Reading mutations in a nanobody against RpS20

The target is the eukaryotic ribosomal protein RpS20: MSYAMKDGKGATEEAPTAHRIRITLTSRNVKSLEKVCADLIKGAKEKTLKVKGPVRMPTKMKIHKRLIDLVSPSEIVKQITSISIEPGVEVEVTIADA

The starting binder is a nanobody (VHH): QVQLVESGGGLVQAGGSLRLSCAASGSIYSDNTMGWYRQAPGKERELVAAITNGGVRIYADSVKGRFTISRDNAKNTVYLQMNSLKPEDTAVYYCNFSEYYKYGGEDESDNYWGKGTPVTVSS

A model of the two together, with the target as the first chain:
């Protein structure tokens, strides 16, 4: 619902720009990693987003990695990622133009 | 109910660095996201970087690898370390404080904005 906050939109645009979003998750604890992935996917689906992943990436130096891809306005991504993150899980989000 | 005070902007040559700071005060709930947007003349305001209270970092692809966002939850302060600055980074940078919650069964948000701090990167 934060879409109306952008300057310059006036009354002419109904939908904010959607971006390709990549969420990168890493952890030494696979159980924690999978829980965070599941929580993020659940949140995205509650917002009616199409979600790809999580995609398992090669393990390097005992660090497990997952990628989740979706197309979303950036404000929704901020909302989805505001969940509690279990200790030991690092999450980074990259917003690209599609 | 949230007040934001920005600092750290200015004029810098390409390849240089700046560090932006933004302190939030007032009635602050623990579940929030702080970040930075920028707006160049004639362009829409765009998200640069944000960091949730839980430490999830969000970056625009154009700044990834060059900018680093961090926060000090005890001081309710967000920092943007901007390295390897380019002329296209020239803009007014706005601090943003966002809260998300449910009200009446609907997802709602409150957004607070700083006054903006100009950043000019000369070639």
């Amino acid at each position: 619902m934060s879409y109306a906050m952008k300057d310059g939109k006036g009354a002419t645009e109904e939908a904010p720009t959607a971006h390709r979003i990549r969420i990168t998750l890493t952890s030494r604890n696979v159980k924690s990693l999978e829980k965070v992935c599941a929580d993020l996917i659940k949140g995205a689906k509650e917002k009616t987003l199409k979600v790809k992943g999580p995609v398992r990436m090669p393990t390097k130096m005992k660090i497990h990695k997952r990628l989740i891809d979706l197309v979303s306005p950036s404000e929704i991504v901020k909302q989805i990622t505001s969940i509690s993150i279990e200790p030991g899980v690092e999450v980074e989000v990259t917003i690209a133009d599609a | 109910q949230v007040q934001l005070v920005e600092s750290g902007g200015g004029l810098v040559q390409a390849g240089g660095s700046l560090r932006l700071s933004c302190a939030a005060s007032g009635s602050i709930y623990s579940d929030n996201t702080m970040g930075w947007y920028r707006q160049a003349p004639g362009k829409e305001r765009e998200l640069v970087a944000a960091i949730t209270n839980g430490g999830v970092r969000i970056y625009a692809d154009s700044v990834k690898g060059r900018f680093t966002i961090s926060r000090d939850n005890a001081k309710n302060t967000v920092y943007l370390q901007m390295n390897s600055l380019k002329p296209e980074d020239t803009a007014v940078y706005y601090c943003n404080f966002s809260e998300y919650y449910k009200y009446g069964g609907e997802d709602e948000s409150d957004n607070y904005w700083g006054k903006g701090t100009p950043v000019t990167v000369s070639s």

The site combines a target strand (E90 to A96), a loop (S82 to I85) and helical residues including K47, E75, K78, Q79 and T81. In the starting design, binder R57 and Y59 of CDR2 and framework D61 pair backbone to backbone with the strand, while CDR3 meets the helical surface. Numbering is sequential along each chain and follows no antibody scheme. All structures and all verdicts on binding are computed rather than measured. The starting design serves as the first lead.

Trial 1. Is D107→E/N111→S a predicted upgrade?

Result: No, a large downgrade. In CDR3, D107 forms a salt bridge with target K47, and N111 grazes target E75 and K78. The variant cannot be placed reliably on the target. Glutamate keeps the charge, so its extra length may fit poorly, but either mutation could be responsible.

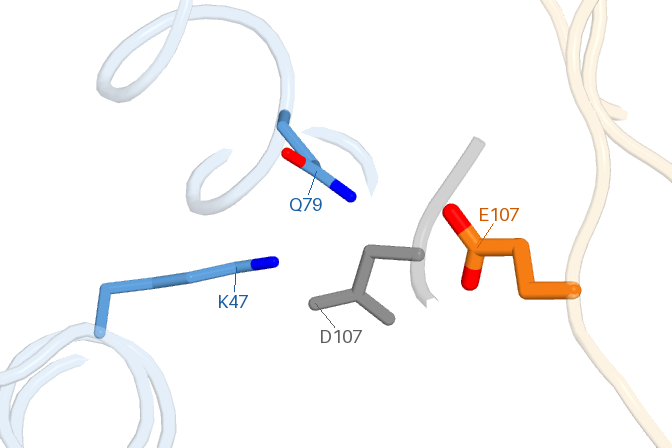
D107→E is overlaid on the earlier pose near target K47 and Q79, with the old side chain gray, the new one orange and target residues blue. Dashes in these pictures mark polar contacts in a single prediction; the text goes by what most predictions agree on, which may be fewer bonds.

Trial 2. Is D31→Y/S109→Y predicted to improve on the current lead?

Result: Yes, an improvement, and both mutations carry forward. Neither original residue holds a steady contact. Now Y31 in CDR1 rests against target S82 and I83, while Y109 in CDR3 hydrogen-bonds to target E75 and lies against Q79. Binder T33 gains contact with target K78 and a hydrogen bond to S82, as binder Y100 leaves K78. The tyrosines plausibly span gaps that short side chains cannot, though this trial cannot divide the credit.

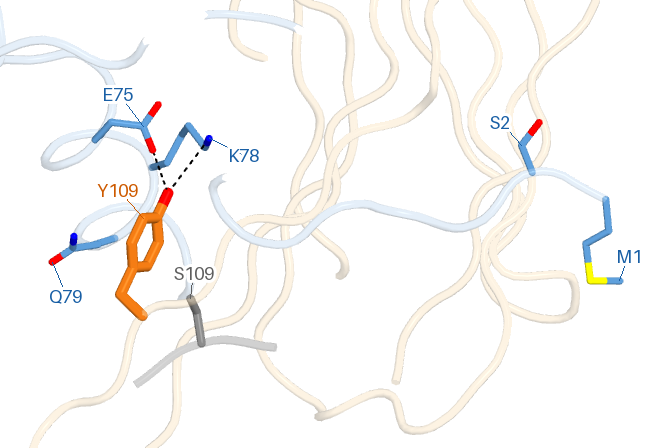
S109→Y is shown with target M1, S2, E75, K78 and Q79.

Trial 3. Is Y109→M/Y112→M likely to strengthen binding?

Result: No, it is predicted to weaken it greatly. In the lead, Y109 engages target E75 and Q79, and its CDR3 neighbor Y112 leans on target A4 and K6. No dependable binding arrangement remains. Methionine has neither a ring nor a hydroxyl, which may matter at either position.

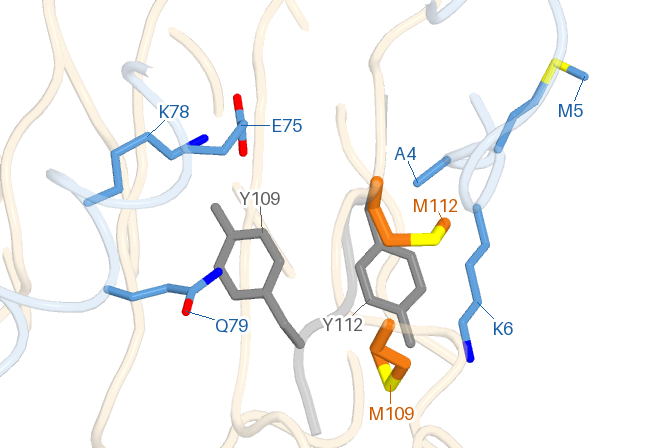
Y109→M/Y112→M is overlaid on the earlier pose near target A4, K6, E75 and Q79.

Trial 4. How would you characterize the predicted binding of R57→W?

Result: Severely impaired. Besides its backbone hydrogen bonds with target V91 and V93, R57 forms a salt bridge with target E90. With tryptophan, the docking becomes uncertain. A bulky neutral ring probably suits this acidic stretch less well than a flexible positive side chain.

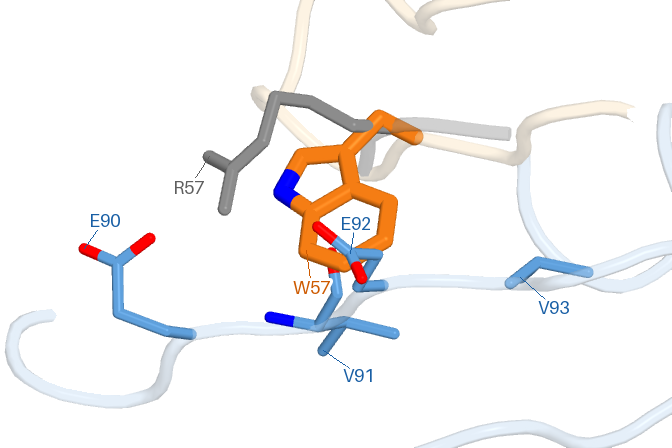
R57→W is overlaid on the earlier pose beside target E90 to V93.

Trial 5. How is modelled binding affected by I58→E/Y59→N?

Result: Very negatively. In CDR2, I58 nestles against target K78, V93 and I95, while Y59 covers target E92 and bonds through its backbone to V93 and I95. The variant finds no convincing fit. A charge in a largely nonpolar patch and the loss of a ring could both contribute.

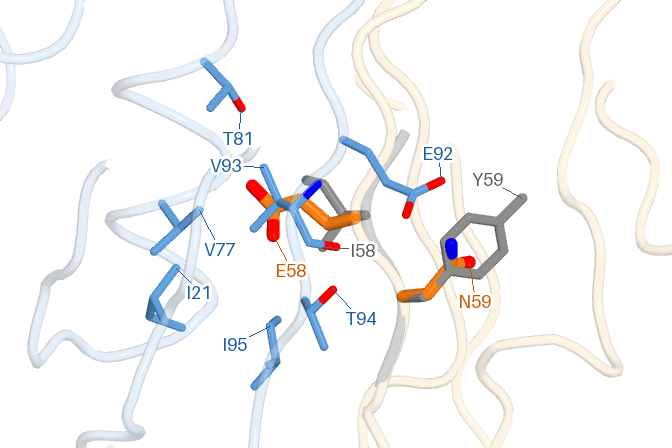
I58→E/Y59→N is overlaid on the earlier pose near target T81 and E92 to I95.

Trial 6. Is E106→Y/Y109→S a predicted upgrade?

Result: No, a large downgrade. CDR3 position 106 has no steady contact before or after. S109 loses the hydrogen bond to target E75 and only brushes Q79. The binder shifts, losing its T33 bond to target S82 and its L47 contact with target I95. The shortened side chain at 109 is the likelier cause.

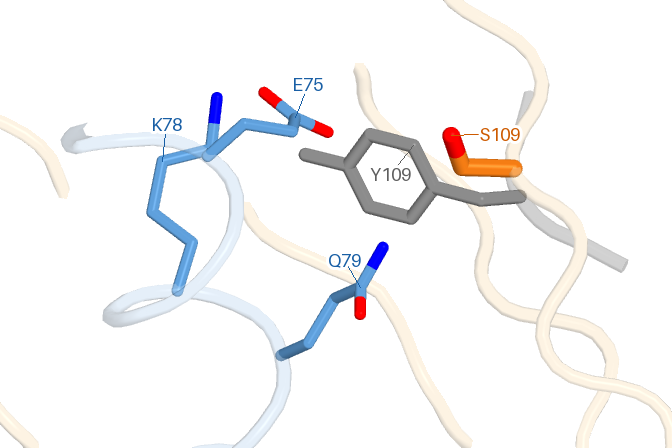
Y109→S is shown with target E75, K78 and Q79.

Trial 7. Would you expect I58→V/D110→W to improve on the current lead?

Result: No, it is a long predicted step backward, with no trustworthy placement. Valine trims the side chain that meets target K78, V93 and I95, and tryptophan removes the CDR3 salt bridge from D110 to target K6. Looser packing, lost charge or added bulk might each be to blame.

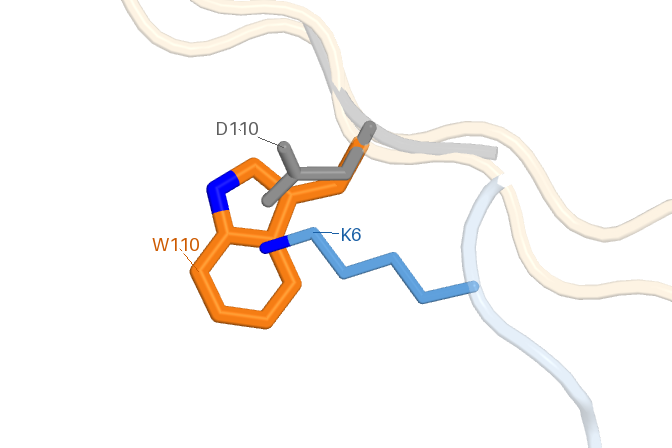
D110→W is overlaid on the earlier pose beside target K6.

Trial 8. Is Y109→D/Y112→V likely to strengthen binding?

Result: No, predicted binding is far weaker, and the complex is poorly defined. Aspartate puts a negative charge where Y109 bonds to target E75, inviting repulsion. Valine also offers less surface than Y112 to target A4 and K6.

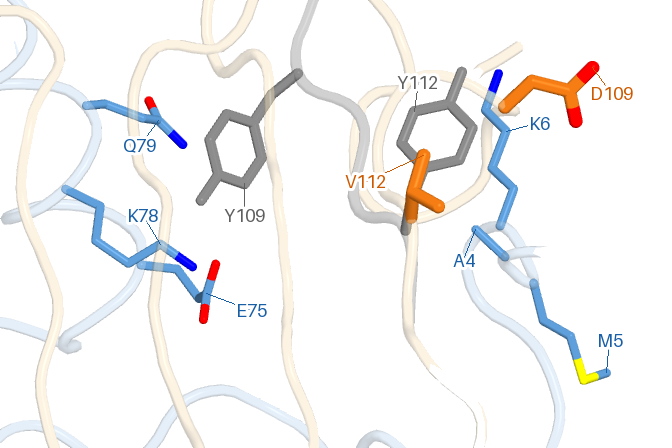
Y109→D/Y112→V is overlaid on the earlier pose near target A4, K6, E75 and Q79.

Trial 9. What is the computed binding outcome of Y31→F/Y109→S?

Result: Impaired binding. Where Y31 rests against target S82 and I83, F31 only skims S82, and S109 loses its hold on target E75 and Q79. Binder T33 loses its bond to target S82, and binder L47 leaves target I95. In possible compensation, binder Y100 regains target K78 and binder D107 hydrogen-bonds to target Q79.

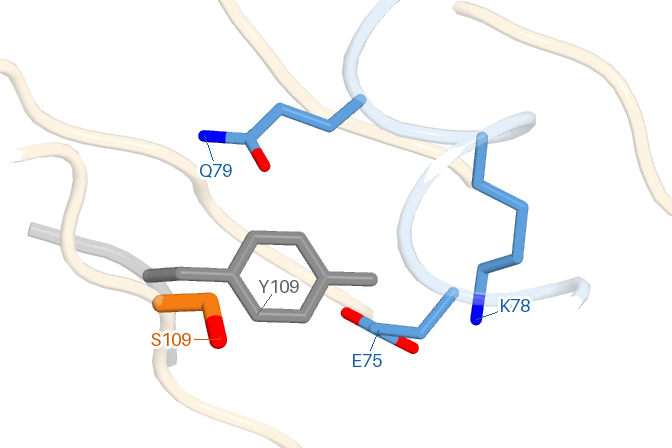
Y109→S appears beside target E75, K78 and Q79.

Trial 10. How does Y109→D/D110→L affect predicted binding?

Result: Very negatively, leaving the binder's position in doubt. An acid again replaces the tyrosine bonded to target E75, and leucine cannot keep the salt bridge from D110 to target K6. Both may worsen the charge match.

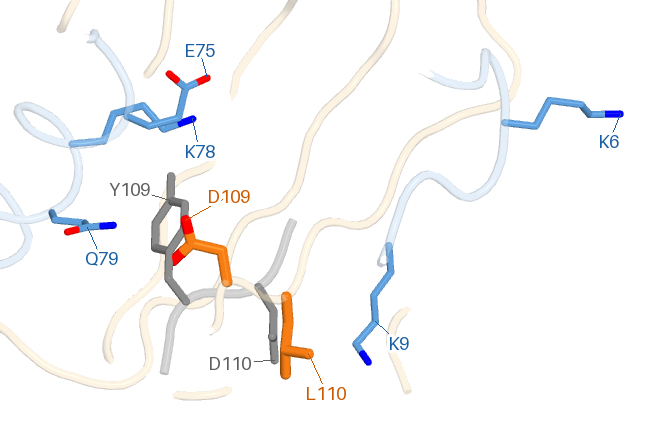
Y109→D/D110→L is shown with target K6, K9, E75, K78 and Q79.

Trial 11. Is Y109→S alone a predicted upgrade?

Result: No, a large downgrade. Serine loses the bond to target E75 and scarcely reaches Q79. The binder moves, and its Y31 contact and T33 hydrogen bond with target S82 disappear. This isolates the value of Y109: serine also has a hydroxyl, so the ring's reach and surface seem to be what count. The contacts do not settle why the loss is milder alongside Y31→F.

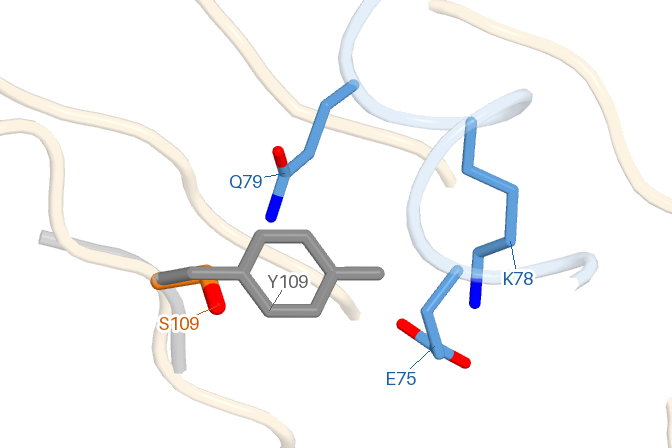
Y109→S is drawn near target E75, K78 and Q79.

Trial 12. Is I58→P predicted to be an improvement on the current lead?

Result: No, a major step backward, with no reliable docking. Proline probably cannot reproduce isoleucine's fit against target K78, V93 and I95. It may also distort the backbone between binder R57 and Y59, which both pair with the target strand.

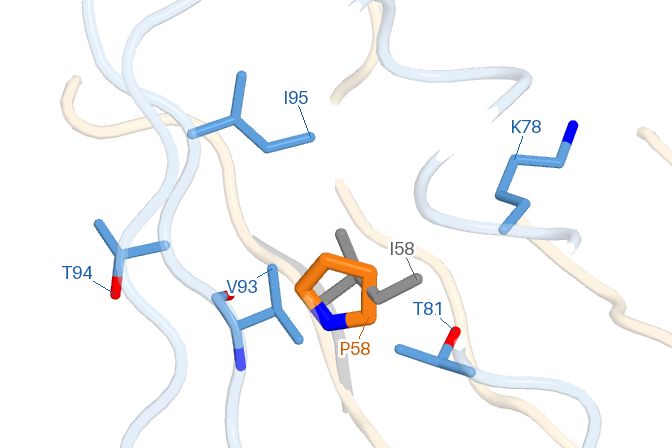
I58→P is overlaid on the earlier pose near target K78, V93 and I95.

Trial 13. Is Y103→R likely to strengthen binding?

Result: Yes, it is predicted to, and it joins Y31 and Y109 in the current lead. This CDR3 position has no steady target contact with either side chain, and binder L47 loses touch with target I95. The contacts do not explain the gain.

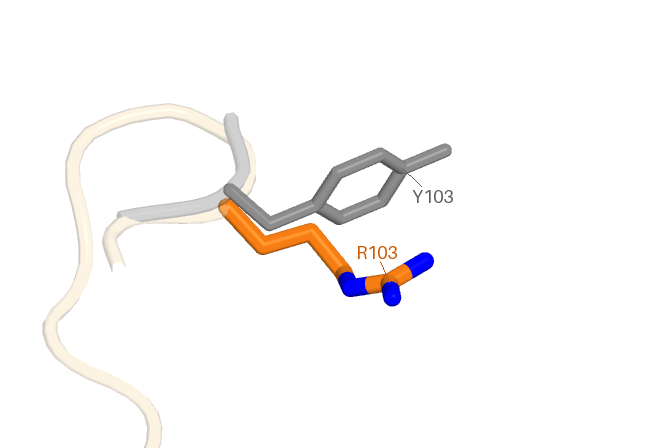
Y103→R is shown with no target residue close enough to draw.

Trial 14. How would you describe predicted binding after D110→N?

Result: Essentially unchanged, so the lead keeps D110. In this lead, D110 no longer holds target K6 steadily, and asparagine finds no lasting partner either. That may be why removing the charge matters little.

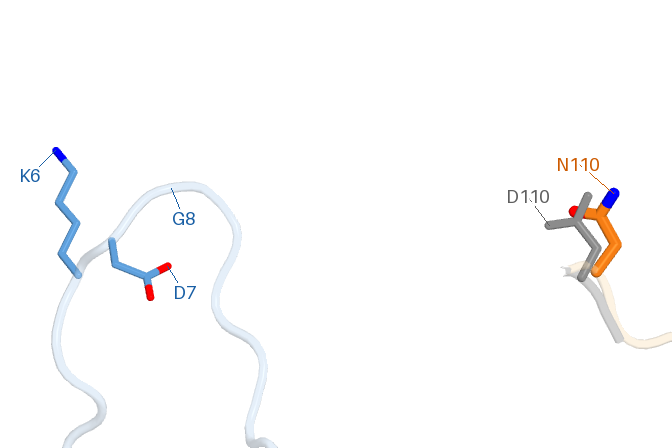
D110→N is shown with target K6, D7 and G8.

Trial 15. How is computed binding affected by Y100→E?

Result: It isn't, really, and Y100 stays. The CDR3 tyrosine lies against target Q79, whereas glutamate only grazes Q79 and S82. Binder L47 regains target I95, but binder T33 loses its bond to target S82 and binder D107 its salt bridge to target K47. Those polar links appear dispensable in this setting.

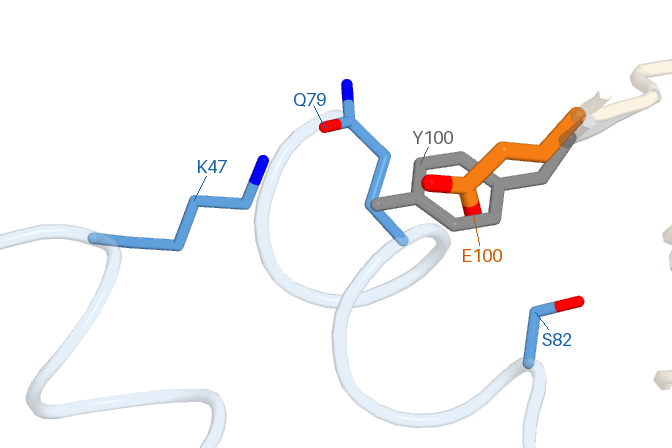
Y100→E is shown with target K47, Q79 and S82.

Trial 16. Is V56→Y a predicted upgrade?

Result: No, a large downgrade, without a credible bound arrangement. V56 in CDR2 tucks among target T81, I85 and V91, where helix, loop and strand meet. Tyrosine is probably too big for that space.

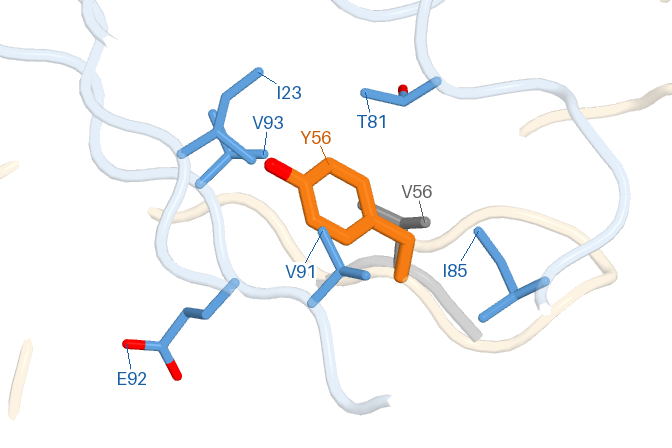
V56→Y is overlaid on the earlier pose near target T81, I85 and V91.

Trial 17. Would you expect G54→I/Y112→N to improve on the current lead?

Result: No, the prediction is far worse and the placement uncertain. G54 in CDR2 lightly touches target I85, while Y112 has no steady contact in this lead. Crowding or backbone strain from replacing glycine is a plausible cause, though neither mutation is tested alone.

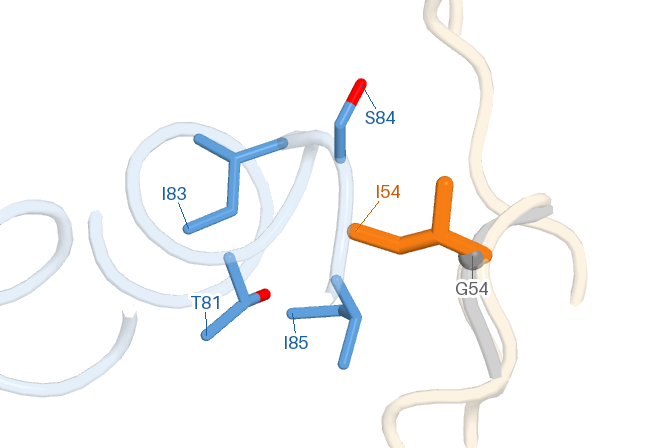
G54→I is overlaid on the earlier pose near target T81 and I83 to I85.

Trial 18. Is T33→R/T52→H likely to strengthen binding?

Result: No, it is expected to weaken it sharply, and no well-defined fit emerges. T33 in CDR1 touches target K78 and hydrogen-bonds to S82, while T52 in CDR2 sits against target T81. Larger residues may crowd the helix, and arginine brings a positive charge toward K78.

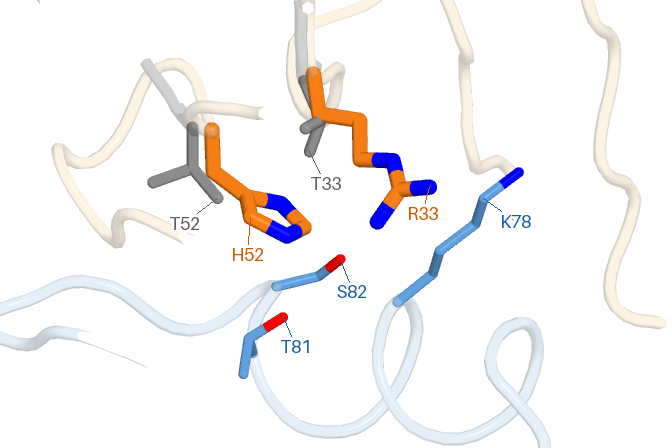
T33→R/T52→H is shown with target K78, T81 and S82.

Trial 19. What is the predicted binding outcome of R57→T?

Result: Severely impaired binding, with no dependable pose. In this lead, R57 forms salt bridges with target E90 and E92 alongside its backbone bonds to V91 and V93. Threonine generally suits strands, yet it fails as the much larger tryptophan does, suggesting that arginine's charge and reach matter.

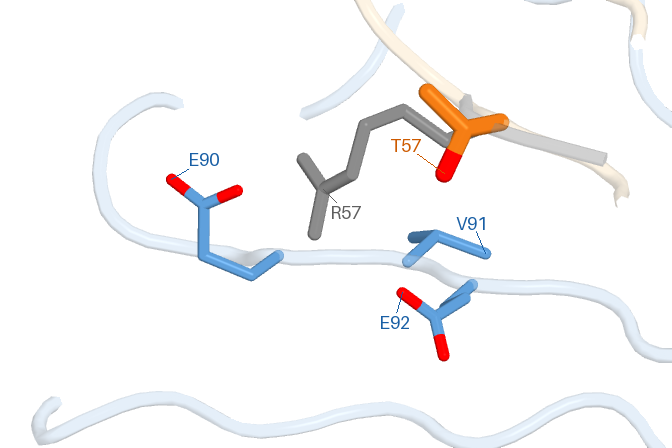
R57→T is overlaid on the earlier pose beside target E90, V91 and E92.

The best design overall carries D31→Y/Y103→R/S109→Y and is predicted to be far better than the start, with a confidently modelled interface: QVQLVESGGGLVQAGGSLRLSCAASGSIYSYNTMGWYRQAPGKERELVAAITNGGVRIYADSVKGRFTISRDNAKNTVYLQMNSLKPEDTAVYYCNFSEYYKRGGEDEYDNYWGKGTPVTVSS

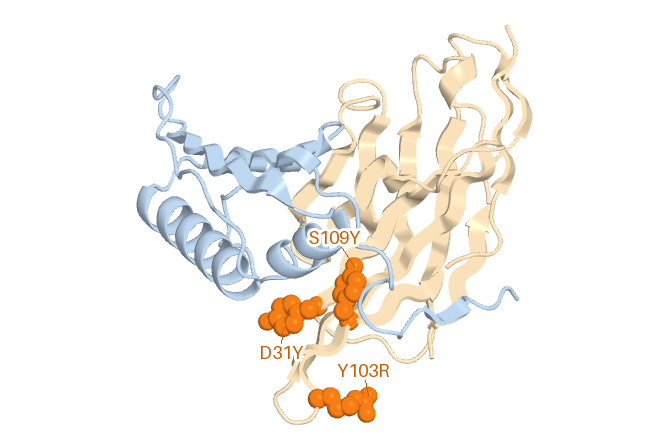
The whole final complex shows the target in pale blue and the binder in pale orange, with side chains that differ from the start as orange spheres.

Against this target, the predictions favor a binder whose R57, Y59 and D61 backbones pair with the strand at target V91, V93 and I95. They favor a long positive side chain at binder 57 facing target E90 and E92, flanked by compact nonpolar V56 and I58. Binder K64 adds a salt bridge to target E92, and binder Y37, N96 and S98 hydrogen-bond to target K78, though no trial tests these.

At the helix, the predictions favor tyrosine at binder 109, reaching target E75, K78 and Q79. Tyrosine at 31 against the target loop and small threonines at 33 and 52 have support only from paired mutations. Arginine at 103 is favored for reasons the contacts leave open, while Y100→E and D110→N are tolerated. The changes to avoid are shortening 109, removing the charge at 57, adding bulk at 56 and placing proline at 58. With less certainty, the predictions also argue against acids at 58 or 109 and larger residues at 33, 52 or 54.